# Shaping a nanobody against a Fulvivirga response regulator

Target, a response regulator from Fulvivirga (possibly one domain of it): MKPIILVIEDDEPLGWLIEKVLNNDFNVTIKREGVTAMEWLLEGNIPELILCDFVLPKISGLDFLQNLTKSGVFKEIPVIMYTSHVDEQLKQNCFEAGALEVIEKPFDPPKLIKTINEIIKAENNVKY

Starting nanobody: QVQLQESGGGLVQAGESLRLSCAASGGTGSIRTMGWFRQAPGKEREFVASIDLLLGRTYAMDFVKGRFTISRDNSKNTLYLQMNSLKPEDTAVYYCAASRTHGLGTSPERYDYWGQGTQVTVSS

The site combines nonpolar target residues (P78, F95, L100, A122) with charged ones (K75, E76, E96, E101, E123), spread over helices, loops and a strand. Numbering is sequential along each chain and follows no antibody scheme.

All structures and binding outcomes here are computed, and none is measured. Each step mutates the baseline, the best design so far, and is compared with it.

## 1. G103→F

G103→F is predicted to impair binding severely. This CDR3 glycine only grazes the target's F95, G98 and A99, and the mutant has no reliable pose. A phenyl ring probably cannot fit where the loop runs so near the target. The baseline stands.

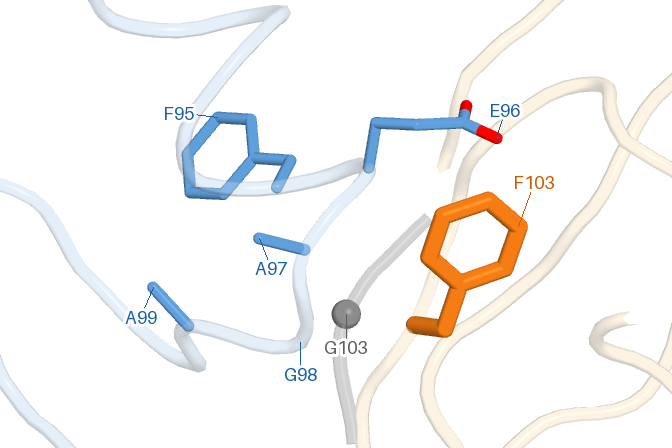
G103→F laid onto the earlier pose beside target F95, G98 and A99, with the old side chain gray, the new one orange and target residues blue. Only one of the repeated predictions is pictured each time, with dashes for its possible hydrogen bonds; the text follows the consensus of the predictions, so the two can differ.

## 2. R57→Q + G105→D

R57→Q + G105→D comes out far behind in the prediction and is dropped. In CDR2, R57 rests on target F95 and forms a salt bridge with E101, which neutral glutamine cannot reproduce. In CDR3, aspartate puts negative charge where G105 skims target F95 and the acidic E96. Either could hurt, but no dependable pose emerges.

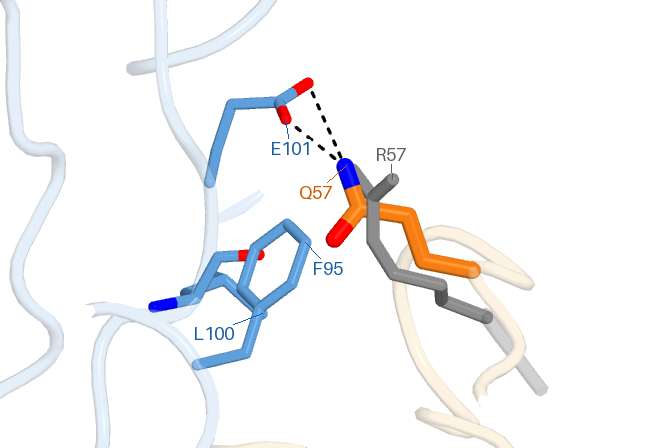
R57→Q with target F95, L100 and E101.

## 3. R57→L + D112→Q

A large impairment is predicted for R57→L + D112→Q, so neither is kept. The pair removes the charges behind two salt bridges: R57 to target E101, and CDR3's D112 to target K75. The mutant cannot be placed with confidence, and the blame cannot be divided.

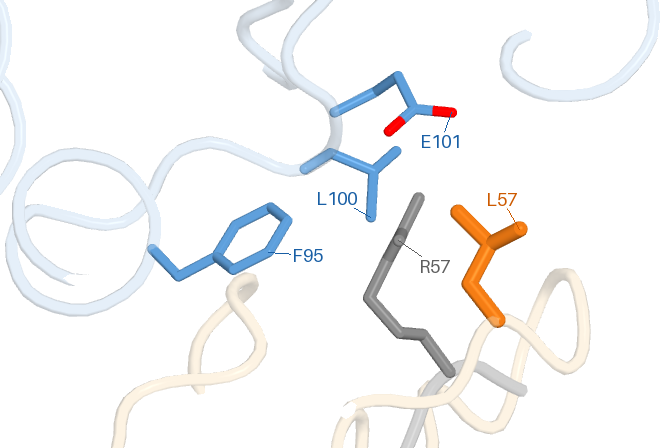
R57→L with target F95, L100 and E101.

## 4. R32→S

R32→S is predicted to impair binding and is discarded. The CDR1 arginine bridges the target's E76 and E123, whereas serine makes no lasting contact. Binder L55 gains target I119, but several contacts vanish, including L104's backbone hydrogen bond with target F95. The acidic patch appears to favor a long, positive side chain.

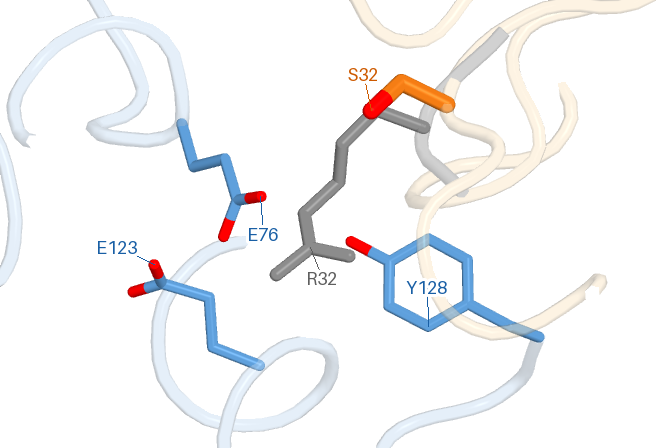
R32→S with target E76, E123 and Y128.

## 5. L54→W + H102→S

With L54→W + H102→S the design falls far behind in the prediction, and the baseline holds. CDR2's L54 lies against target L100, A122 and E123. CDR3's H102 touches target P78 and L100 and hydrogen-bonds to the E76 backbone. Tryptophan may crowd the first spot and serine underfill the second, though no trustworthy pose is available to check.

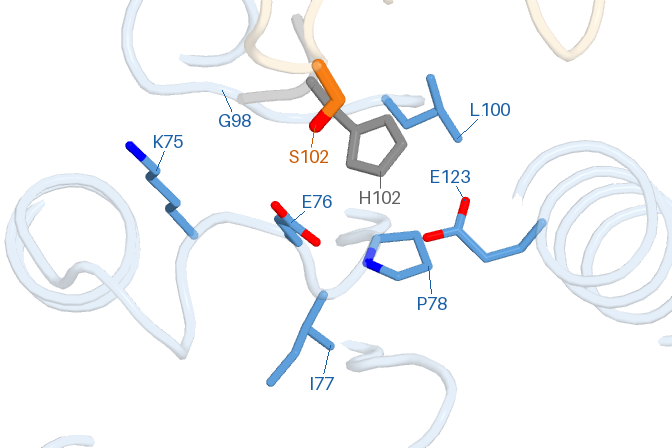
H102→S with target E76, P78, L100 and their neighbors.

## 6. M34→V

M34→V is predicted to improve binding greatly and becomes the baseline. The CDR1 methionine has no stable target contact, but valine meets Y128, the target's last residue. Binder A24 and I31 also close around that tyrosine, and C22 forms a backbone hydrogen bond with it.

The shorter side chain plausibly opens room for the ring while keeping a nonpolar wall. Positions 22, 24 and 34 normally face a nanobody's interior, so this modelled pocket deserves caution.

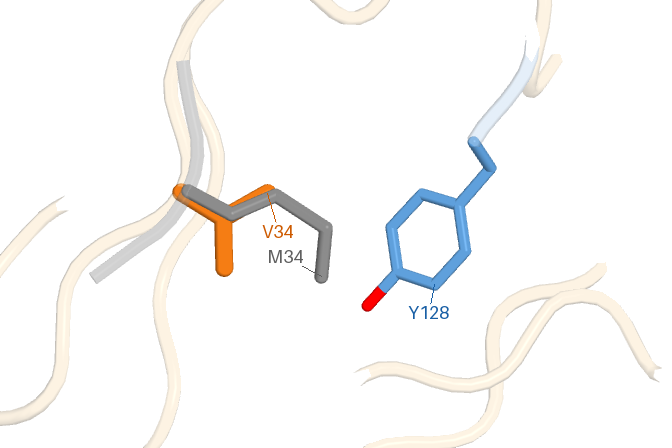
M34→V with target Y128.

## 7. L104→V

L104→V leaves predicted binding essentially unchanged and is not adopted. Both CDR3 residues make a backbone-to-backbone hydrogen bond with target F95, and valine adds packing against it. That gain may be offset at target E123, which loses packing from binder R32 and a hydrogen bond from H102.

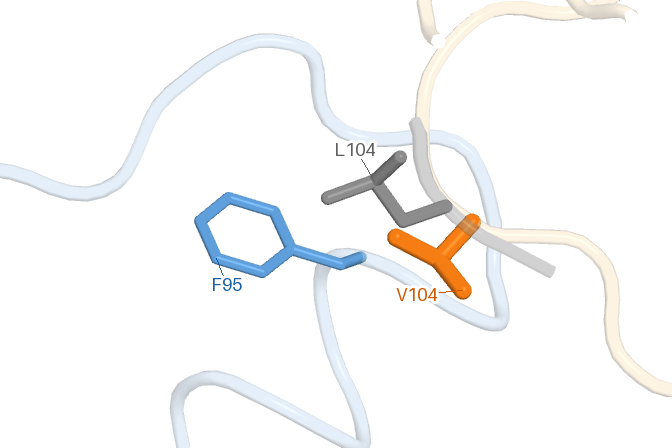
L104→V with target F95.

## 8. L53→Y

L53→Y comes out far behind in the prediction. CDR2's L53 leans on target Y128, while tyrosine finds no consistent partner, and binder C22, A24 and I31 lose Y128 too. The larger ring seems to disrupt the pocket. New links from binder R32 to target E76 and from R110 to the F95 backbone do not compensate, so leucine stays.

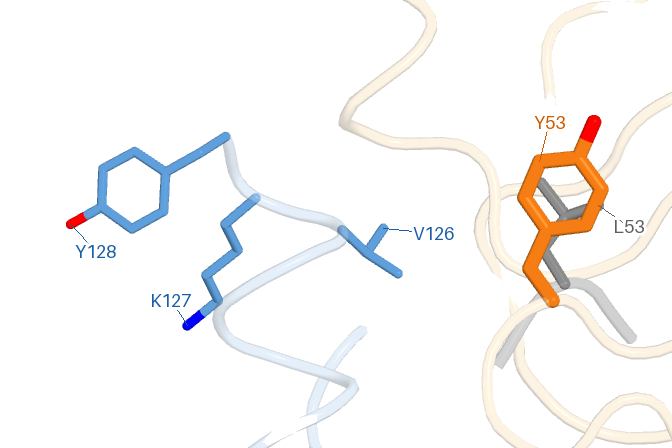
L53→Y with target V126, K127 and Y128.

## 9. G103→S

G103→S is predicted to impair binding sharply and is set aside. Serine presses on target G98, which glycine only brushes. Binder L55 gains target I119, but R57, R100 and framework L79 lose their packing on target F95, E76 and Y128, respectively. Even a small side chain apparently unsettles the fit, through crowding or by restricting the backbone.

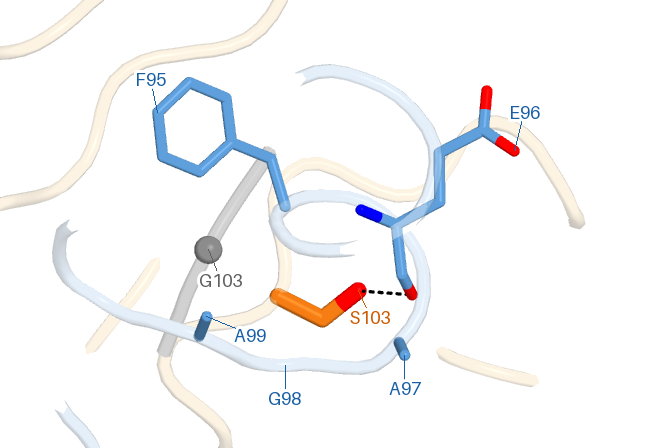
G103→S with target F95 through A99.

## 10. R100→G + L104→Y

The prediction puts R100→G + L104→Y behind the baseline, which remains. CDR3's R100 lies against target K75 and E76 and forms a salt bridge with E76, all of which glycine gives up. Y104 touches target A122 instead of hydrogen-bonding to F95. The whole nanobody sits differently, so the effects cannot be separated.

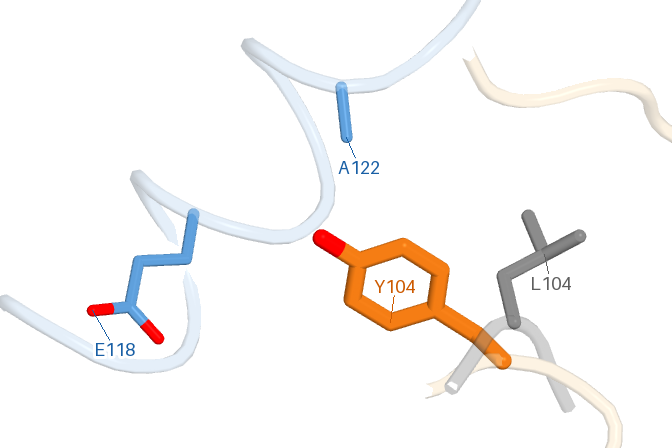
L104→Y near target E118 and A122, with the old binder laid onto the new pose.

## 11. D52→S + R110→E

D52→S + R110→E is predicted to impair binding and goes no further. At CDR2 position 52, serine grazes target L100 just as aspartate does. In CDR3, glutamate loses R110's hydrogen bond to the target E96 backbone, and binder T106 also loses its hydrogen bonds to E96, although R32 gains target V126. Repulsion between the two glutamates is plausible, but neither mutation is tested alone.

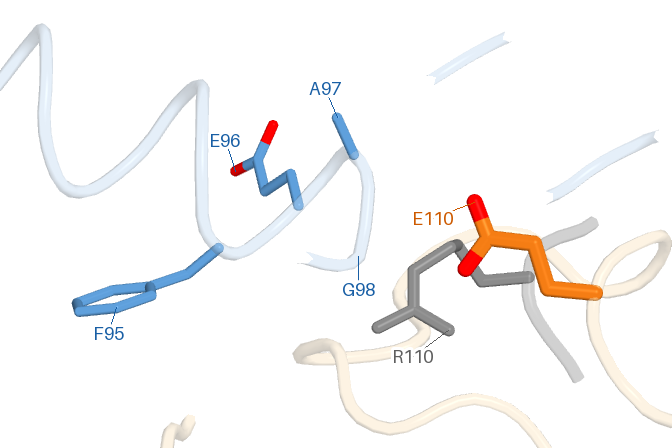
R110→E with target F95 through G98.

## 12. R32→H + V34→A

R32→H + V34→A comes out behind in the prediction, leaving the baseline intact. Shorter and mostly neutral, histidine gives up R32's salt bridge with target E123. Alanine loses target Y128, as do binder C22, A24 and I31. Both may contribute, and the lost contacts suggest that position 34 needs enough bulk to support the ring.

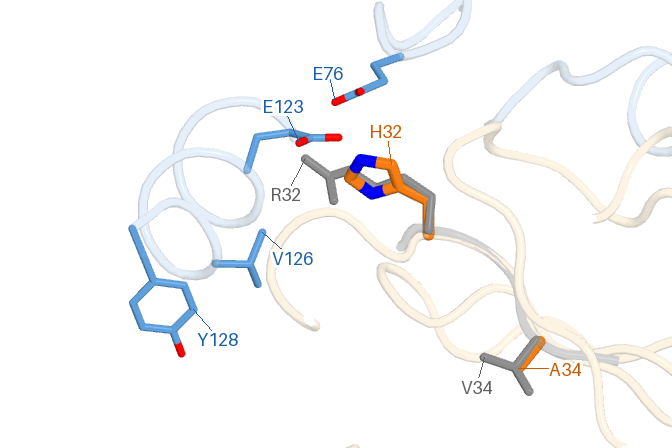
R32→H + V34→A with target E76, E123, V126 and Y128.

## 13. L54→I + L104→V

L54→I + L104→V is predicted to improve binding, and both are carried forward. I54 keeps leucine's target partners L100, A122, E123 and V126. V104 retains the backbone bond to target F95 and adds packing there, while binder H102 gains target E76.

Since L104→V alone makes no difference in step 7, the gain probably comes from isoleucine or the combination. Its branching may fit the surface better, though its unchanged partners do not show this.

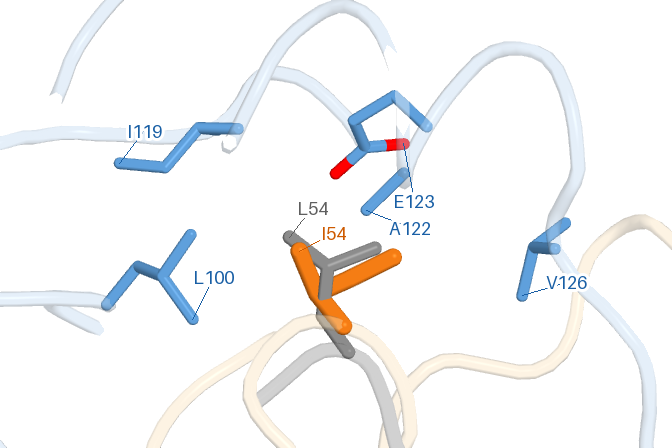
L54→I with target L100, I119, A122, E123 and V126.

## 14. G103→L

For G103→L, a severe impairment of binding is predicted, and glycine is retained. Its light contact with target F95, G98 and A99 gives way to a complex with no credible pose. Aromatic, small polar and aliphatic replacements all fare badly, suggesting that the loop needs glycine's small size or backbone freedom.

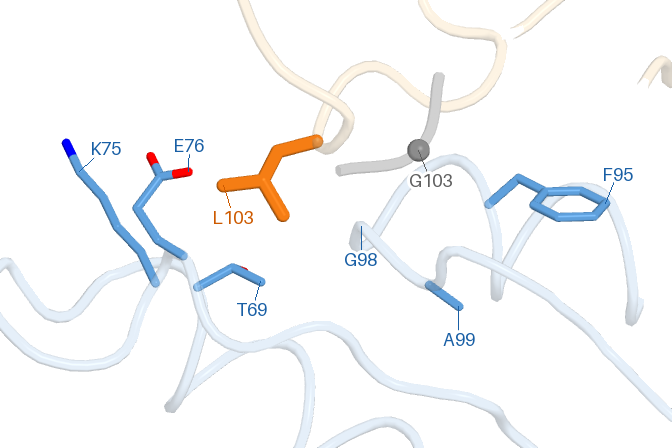
G103→L with target F95, G98, A99 and nearby residues.

## 15. D52→E

D52→E comes out ahead in the prediction and joins the baseline. Aspartate hardly reaches target L100, whereas glutamate packs against it, and binder R32 gains target V126. The charge is unchanged, so the benefit probably lies in the reach of one extra methylene.

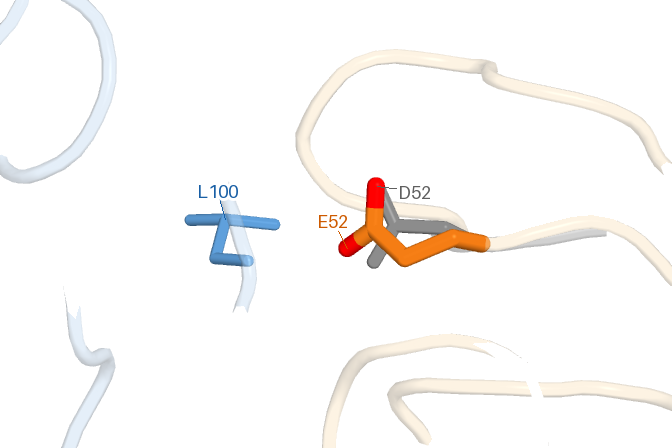
D52→E with target L100.

## 16. I54→N + R100→N

I54→N + R100→N is predicted to impair binding and is not kept. N54 hydrogen-bonds to target E123 and the I119 backbone, but loses isoleucine's packing on E123 and V126. N100 only skims target K75 and E76, forfeiting the salt bridge.

Binder N74 and H102 gain hydrogen bonds to the target backbone, while Y59, T106 and R110 lose packing. The added polar bonds apparently do not repay the lost packing and charge pairing.

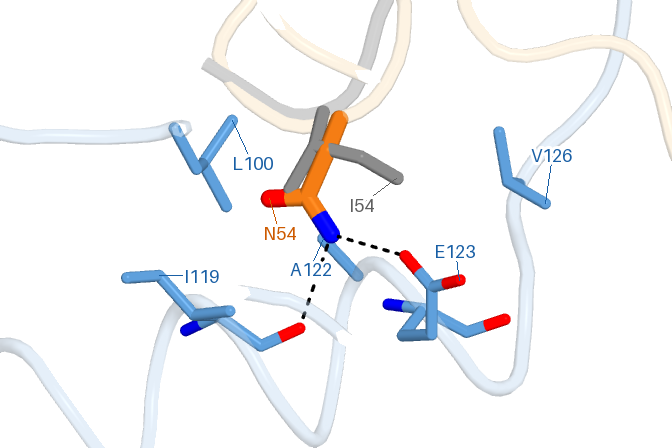
I54→N with target L100, I119, A122, E123 and V126.

## 17. R100→D

R100→D falls behind in the prediction, so arginine stays. R100 sits near the like-charged target K75, which might make an acid seem attractive. Yet aspartate merely touches K75, without a salt bridge, and loses target E76. Binder S107 gains a backbone hydrogen bond with target E96, but R32, Y59 and T106 lose packing. Pairing with E76 appears to outweigh repulsion from K75, consistent with steps 10 and 16.

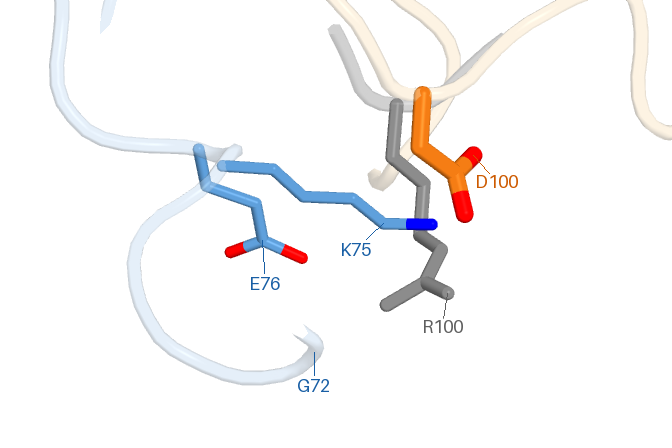
R100→D with target G72, K75 and E76.

## 18. I31→W + L55→W

I31→W + L55→W is predicted to impair binding, and the baseline is unchanged. In CDR1, W31 touches target Y128 as isoleucine does. In CDR2, W55 keeps target L100, adds E118 and I119, and hydrogen-bonds to E101. However, binder L53 shifts from target Y128 to V126, and R32 loses V126. The extra bulk may disturb the target's tail, but the contacts do not fully explain the result.

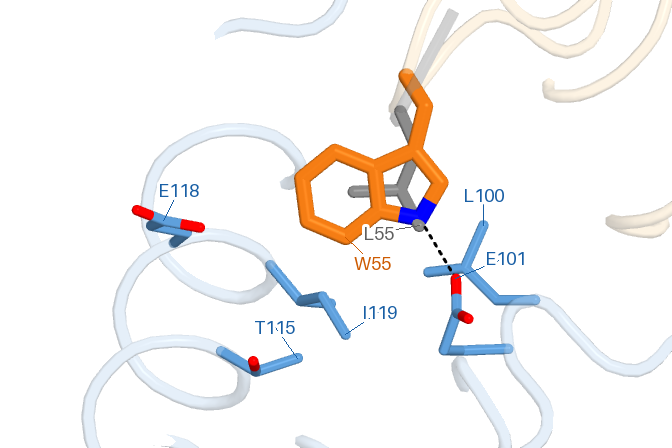
L55→W with target L100, E101, E118 and I119.

## What the target favors

The best design carries M34→V + D52→E + L54→I + L104→V. It comes out far ahead of the start in the prediction, with a confidently modelled interface.

Final nanobody: QVQLQESGGGLVQAGESLRLSCAASGGTGSIRTVGWFRQAPGKEREFVASIELILGRTYAMDFVKGRFTISRDNSKNTLYLQMNSLKPEDTAVYYCAASRTHGVGTSPERYDYWGQGTQVTVSS

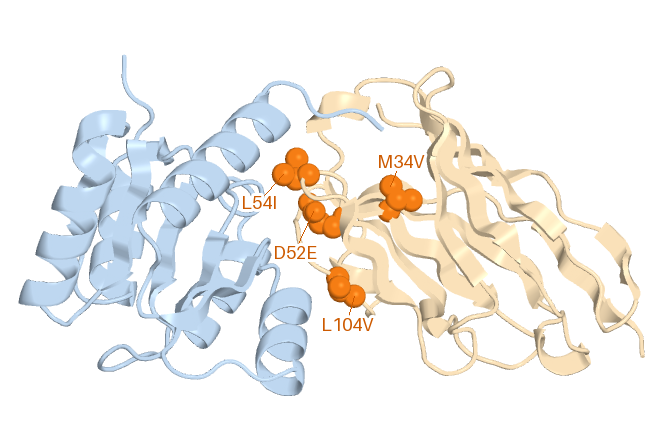
The final complex, with the target pale blue, the binder pale orange and side chains that differ from the start shown as orange spheres.

The predictions favor a nonpolar pocket for target Y128, with valine at binder position 34 and leucine at 53, supported by C22, A24, I31 and L79. This brings the largest computed gain, though it involves normally buried positions. Around target L100, they favor the reach of E52 and the aliphatic I54, which extends to I119, A122 and V126.

In CDR3, they favor glycine at 103, followed by V104 with its backbone bond to target F95, while H102 covers target P78 and L100. Binder arginines at 32 and 100 suit the target's E123 and E76. Binder R57 with target E101, D112 with K75, and R110 with the E96 backbone also look worth preserving, although these residues are only ever changed in pairs of mutations.

The predictions disfavor any side chain tried at binder position 103, tyrosine at 53, and loss of positive charge at 32 or 100. More tentatively, they disfavor alanine at 34, acids near target E96, and bulky aromatics at 31, 54, 55 or 104. The changes that come out ahead are small adjustments of length and branching that preserve each residue's chemistry.